Substitutions in a minibinder directed at ADP-ribose pyrophosphatase

A proline, set in a loop rich in charged residues, marked the site on ADP-ribose pyrophosphatase against which a 65-residue helical minibinder was modelled. All structures and binding outcomes described here were predicted, and none was measured.

Target sequence: MTNYKSPALTVDAIIEEKESILMIRRKSDTFNGYFALPGGFVEYGESAEEAVRREVLEELNLHIEPLHILGVYSESDRDPRGHVVSTIFICTFKGTPMAGDDAQSYEWLLLNDIEKNKIAFDHKKILKDYKSWKVNRGTFWSTKT

Starting binder sequence: RPRNADWEEIFQLYQAVHRGARRLGREARRAFLREGMRIAETMADRDQPAFRTVYGNLQELLAAA

Backbone model:
């Protein structure tokens, strides 16, 4: 096989209830203690929507339904670990969040107070775009202002 | 001078260096990346995860330049 190098692919979920967004508090070498949207890497053999359902179930024991794609975030410097491209899903859910065995915690953070929190990666930008999406539906990408 | 810079501070350095280096020719790019690495050394101790991650990625960019 060749040494073809490509960006890694991730997915993340926006889950809102009562004007709050479900966020994971990271326990990781990267952005430890920061909040991030629930999500993770797409595994070989699964679709992006399968990955986002799997990751949220693993992290939060929560069954989600992806309803919309907010956008694709692909700047080569958006993740300090390397080039990572993420597809962001806007989701509904059923059940009550419960942290998985991996010992990460979660919190519901008021969407309008997101900027007051330490947020990992480019997830502050993503959530700003989500606020715009709620008012004027559309699709977002890295260079869209 | 070394400080206890947090992830956000070191990540902003990484992004600035990464973006700037992409606009330069080979020798200028190498020099710019080395300067970014030197600045990272002033921001955080070598033992901090944020330093190791950013510095390691800048080293990889330099090696590929």
């Amino acid at each position: 096989m060749t040494n073809y190098k490509s960006p890694a692919l991730t997915v993340d979920a926006i889950i809102e209830e009562k004007e709050s967004i479900l966020m994971i508090r990271r326990k990781s070498d990267t952005f430890n203690g920061y909040f991030a949207l629930p999500g993770g890497f797409v595994e070989y053999g699964e679709s992006a929507e399968e990955a986002v359902r799997r990751e949220v179930l693993e992290e939060l024991n929560l069954h989600i339904e992806p309803l919309h794609i907010l956008g694709v975030y692909s700047e080569s410097d958006r993740d300090p670990r390397g080039h990572v491209v993420s597809t962001i899903f806007i989701c509904t859910f059923k059940g009550t969040p419960m942290a998985g065995d991996d010992a990460q915690s979660y919190e519901w953070l008021l969407l309008n107070d997101i900027e007051k929190n330490k947020i990992a990666f480019d997830h502050k930008k993503i959530l700003k775009d989500y606020k715009s999406w709620k008012v004027n539906r559309g699709t977002f990408w890295s260079t869209k202002t | 001078r070394p400080r206890n810079a947090d992830w956000e501070e070191i990540f902003q350095l990484y992004q600035a260096v990464h973006r700037g280096a992409r606009r330069l020719g080979r020798e200028a790019r190498r020099a710019f990346l080395r300067e970014g690495m030197r600045i990272a050394e002033t921001m955080a101790d070598r033992d901090q995860p944020a330093f190791r991650t950013v510095y390691g990625n800048l080293q990889e960019l330099l090696a590929a330049a």

In the starting model, that proline, target P80, was surrounded by W7, F11 and Y14 from binder helix 1 and by T53 and N57 from helix 3. Farther along helix 1, Q15, H18 and R19 lay against target D77. Each candidate was made from, and compared with, the best design at that point, called the template. All substitutions were in the binder.

(1) Computationally, the candidate carrying E8D/H18Y/R22K bound less well than the starting template. E8 had made a backbone hydrogen bond with target Y34, H18 had rested on target S76 and D77, and R22 had only grazed S76. The candidate could not be placed reliably on the target, and no single substitution could be blamed.

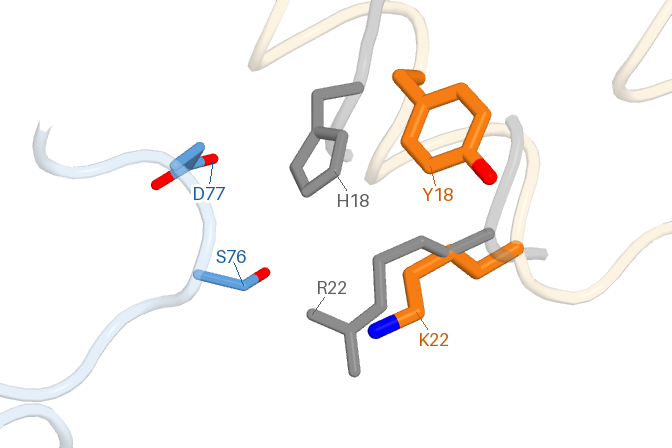
R22K and H18Y overlaid on the template's pose near target S76 and D77, with old side chains in gray, new ones in orange and target residues in blue. Only one of the repeated predictions is pictured each time, with dashes for its possible hydrogen bonds; the text counts only contacts that most of the models share.

(2) Q15N/H18Q/R22V weakened predicted affinity. Q15 had hydrogen-bonded to the backbone of target D77, which the shorter asparagine may have failed to reach. No dependable complex emerged, however, and the two changes beside target S76 could also have contributed.

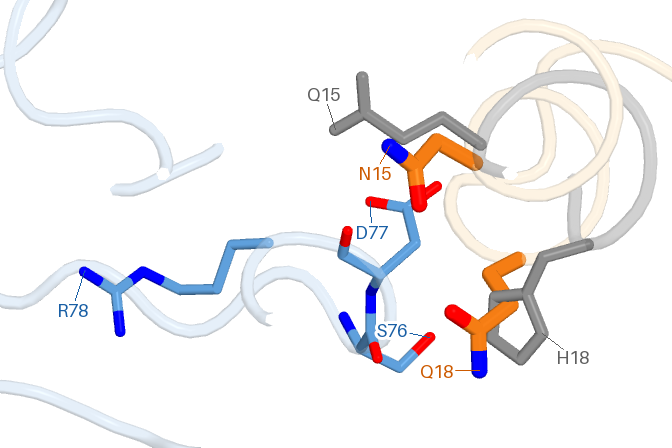
Q15N and H18Q overlaid on the template's pose, with target S76, D77 and R78.

(3) When F11I was introduced, modelled binding declined. F11 had nestled between target F31 and the loop stretch R78 to P80. The new arrangement was uncertain, but a smaller, branched isoleucine probably could not cover the surface that the flat ring had occupied.

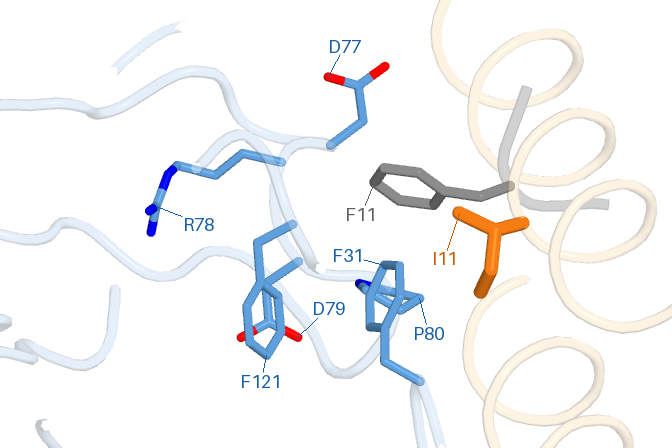
F11I among target F31, R78, D79, P80 and F121.

(4) The W7L/F11Y/R19N candidate compared unfavorably with the template in the prediction. W7 had contacted target T30, F31, Y34 and P80, F11 had shared F31 and P80, and R19 had formed a salt bridge with target D77. Without a credible binding mode, the lost indole, added hydroxyl and lost charge all remained possible causes.

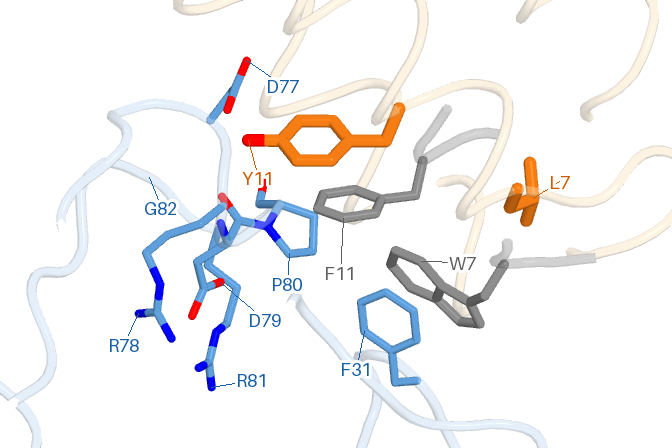
W7L and F11Y overlaid on the template's pose, with target F31 and the loop from D77 to G82.

(5) D6Q/H18F/R19E lowered the expected affinity. It removed the charges that had paired D6 with target K118 and R19 with target D77, and made position 18 nonpolar. Glutamate at 19 may have repelled D77, although its effect was not isolated and the new contacts were unresolved.

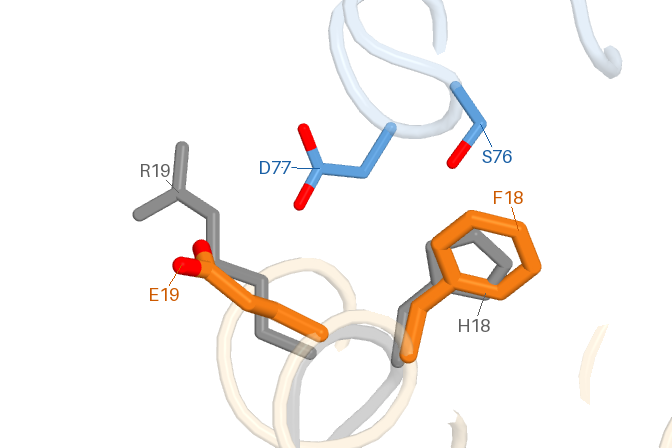
R19E and H18F overlaid on the template's pose beside target S76 and D77.

(6) With W7Y, predicted binding held about steady, and the template was kept. Tyrosine preserved the packing against target T30, F31 and P80, but not Y34. The D6 salt bridge to target K118 and the E8 backbone bond to Y34 disappeared, while T53 gained contact with target R81. A smaller aromatic ring thus seemed adequate in this background.

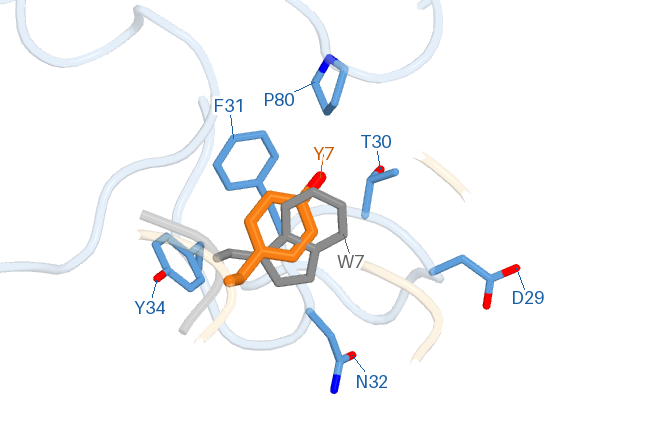
W7Y with target T30, F31, Y34 and P80.

(7) The candidate carrying W7L alone was computed to bind less well than the template. It adopted no well-defined position on the target. Since tyrosine had been tolerated, the surface formed by target T30, F31 and P80 appeared to need a broad ring, with hydrophobicity alone being insufficient.

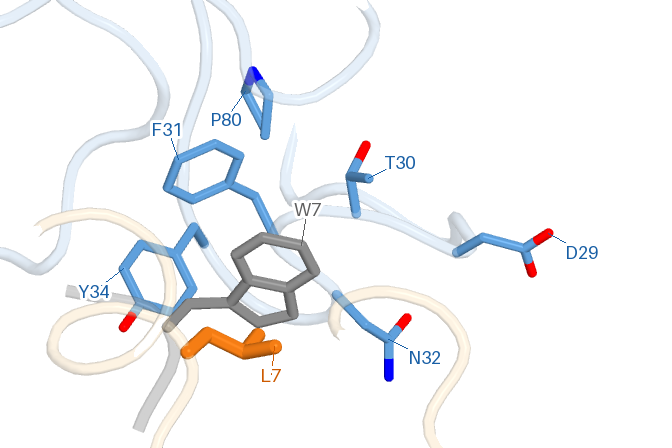
W7L with target T30, F31, Y34 and P80.

(8) D6L/E8R/H18N reduced predicted affinity. Leucine could not keep the D6 salt bridge to target K118, arginine reversed a charge near target Y34 and K124, and asparagine offered less surface to target S76 and D77. The lysines may favor acidic partners, but the model was too uncertain to show this.

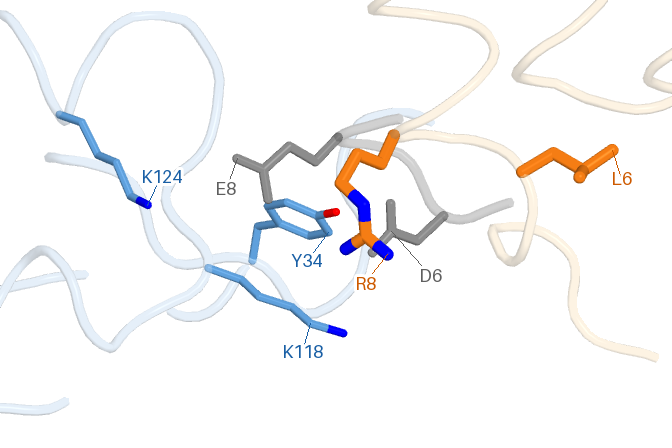
E8R and D6L with target Y34, K118 and K124.

(9) When R19Q was introduced, computed binding fell. Arginine had both lain against target D77 and paired with its carboxylate. No reliable placement was obtained with neutral glutamine, suggesting that the positive charge helped to hold this end of helix 1.

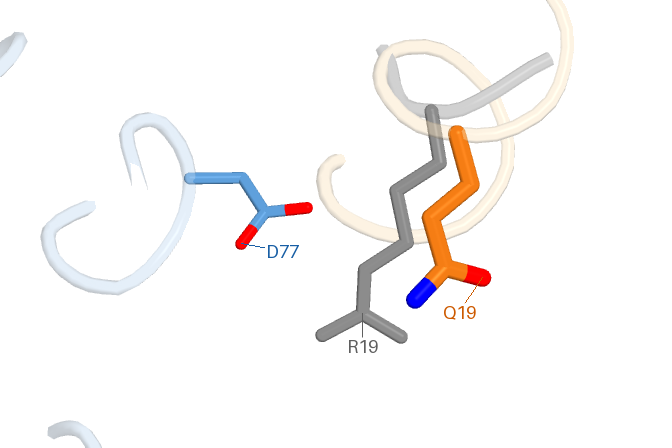
R19Q overlaid on the template's pose beside target D77.

(10) In the model, the Q15V candidate bound less favorably than the template, which was still the starting design. Its contacts could not be assigned, but a valine side chain cannot reproduce the glutamine's hydrogen bond to the backbone of target D77. Valine's short reach and poorer fit to helices may have added to the loss.

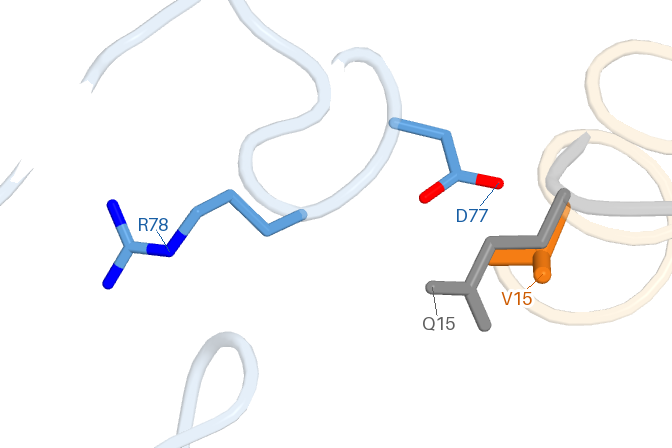
Q15V with target D77 and R78.

(11) N57R greatly improved predicted affinity, and this candidate became the template. The helix 3 asparagine had hydrogen-bonded to the backbone of target P80, whereas arginine lay against target G82. Elsewhere, H18 gained a hydrogen bond to the backbone of target S76. The longer side chain may have seated the binder better along the loop, although these modest changes did not fully explain so large a gain.

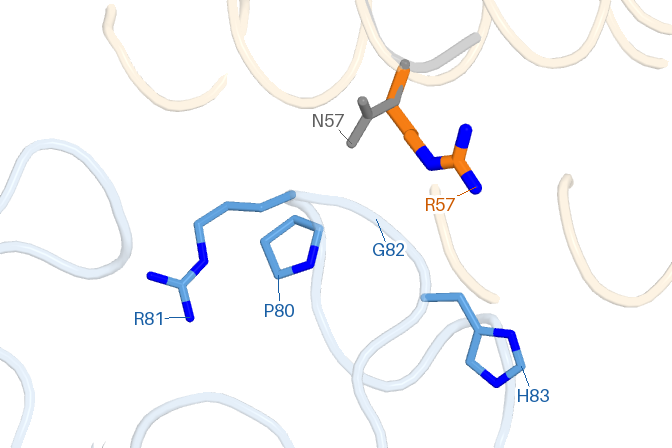
N57R with target P80, R81, G82 and H83.

(12) When W7Y/P49N was introduced into the new template, modelled binding declined sharply. W7 had occupied the surface around target F31 and P80, and P49 in helix 3 had touched target D29; neither replacement could be located with confidence. The earlier tolerance of W7Y cast suspicion on P49N, but tyrosine might have behaved differently in a template containing R57.

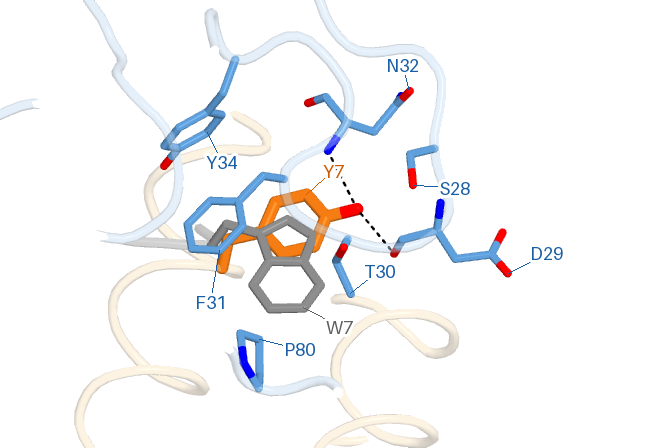
W7Y with target D29, T30, F31, Y34 and P80.

(13) Computationally, the Q15R/H18V/T53I candidate bound better than the template and replaced it. R15 kept the hydrogen bond to the backbone of target D77, and added a salt bridge to that residue and contact with target R78. V18 still touched D77 but gave up target S76. I53 extended the threonine's packing from target P80 to D29 and T30. Charge pairing and broader nonpolar contact plausibly outweighed the lost histidine contacts, though the contributions were not separated.

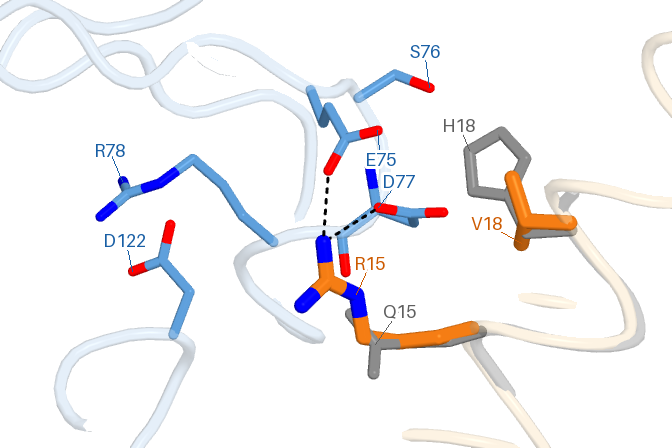
Q15R and H18V with target E75, S76, D77 and R78.

(14) R15L/R22V/R57T severely weakened predicted affinity. It removed the arginines that had paired with target D77, hydrogen-bonded to target S76 and lain against target G82, respectively. No trustworthy complex was found, perhaps because shorter, neutral side chains neither spanned the loop nor complemented its acidic residues.

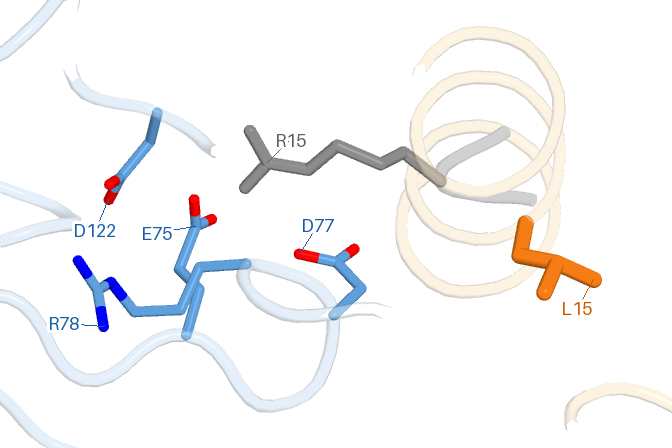
R15L overlaid on the template's pose, with target E75, D77, R78 and D122.

(15) With E8W/R15Y/R52Y, computed binding dropped steeply. In the template, E8 had formed a salt bridge with target K124, R15 with target D77, and R52 in helix 3 with target D29. Bulky, uncharged rings could replace none of these pairings and may also have crowded the interface, but their positions remained undetermined.

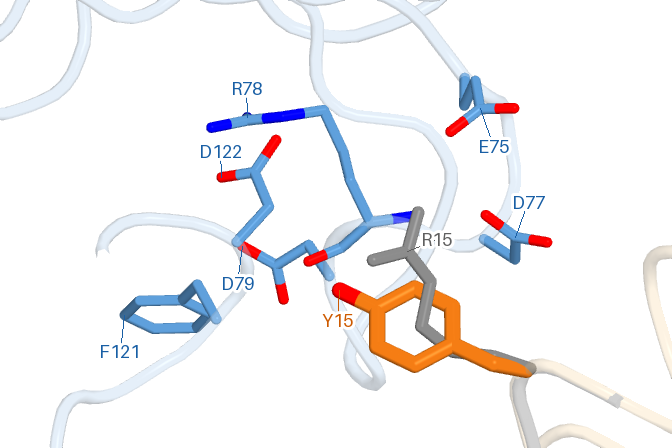
R15Y with target E75, D77, R78, F121 and D122.

(16) The A40L/D45A candidate was predicted to bind more favorably and was carried forward as the template. Position 40 lay in helix 2 and position 45 in the following loop, and neither made a persistent target contact before or after. The contacts therefore did not explain the gain; an effect on the binder's own fold or net charge was possible.

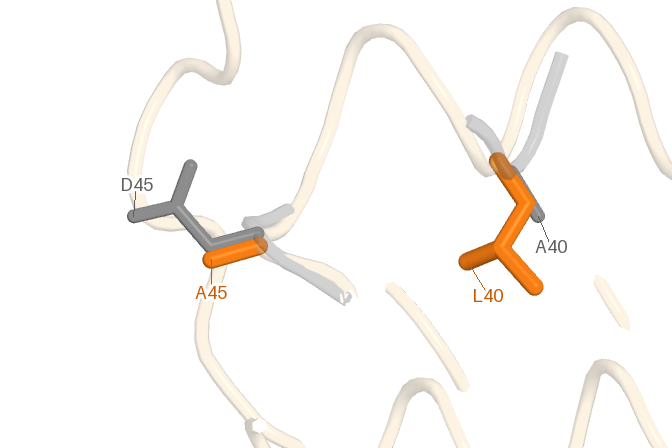
A40L and D45A, with no target residue near enough to be drawn.

(17) D6W/R57E greatly reduced the expected affinity and was not retained. W6 lost the salt bridge to target K118 and found no lasting partner. E57 still lay against target G82, and R19 gained packing against target D77. R57 had been close to the like-charged target K5, so glutamate might have seemed the better match, but any such benefit was evidently outweighed. The two substitutions could not be assessed separately.

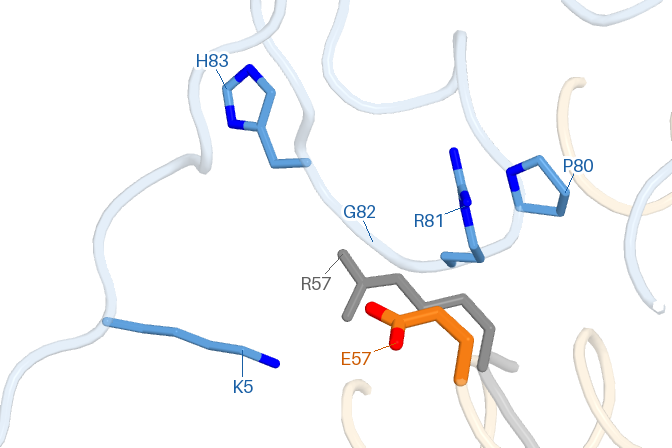
R57E with target K5, P80, R81, G82 and H83.

The best design overall was candidate 16, which carried Q15R/H18V/A40L/D45A/T53I/N57R relative to the start. It was predicted to bind far better than the starting design, and its interface was modelled with confidence.

Final binder sequence: RPRNADWEEIFQLYRAVVRGARRLGREARRAFLREGMRILETMAARDQPAFRIVYGRLQELLAAA

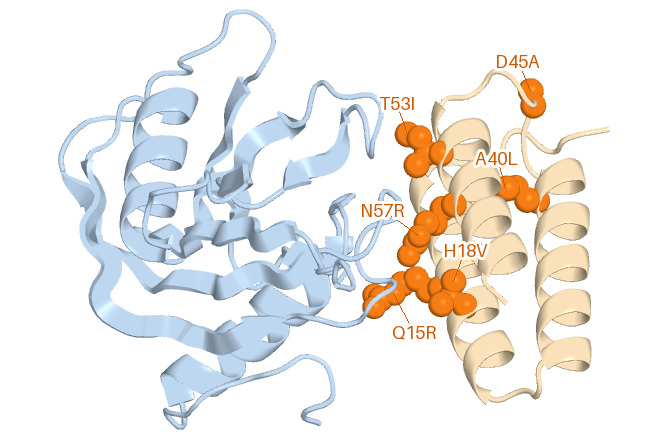
The final complex, with the target in pale blue, the binder in pale orange and the side chains that differ from the start as orange spheres.

Taken together, the predictions favored a binder that enclosed target P80 and F31 with aromatic rings and met target E75 and D77 with positive charge. On helix 1, the rings came from W7, F11 and the unvaried Y14. R15 and R19 paired with both acidic residues in the final model, and R22 engaged target D77 and S76. On helix 3, arginine at 57 beside target G82 gave the only gain traceable to a single substitution. Nonpolar I53 and V18, and the noncontacting L40 and A45, were favored only as parts of combinations. The case for keeping acidic D6 and E8 near the target lysines, and P49 beside target D29, likewise rested on combined changes. The predictions argued against aliphatic replacements for the rings at 7 and 11, a short nonpolar residue at 15, and loss of the positive charge at 19.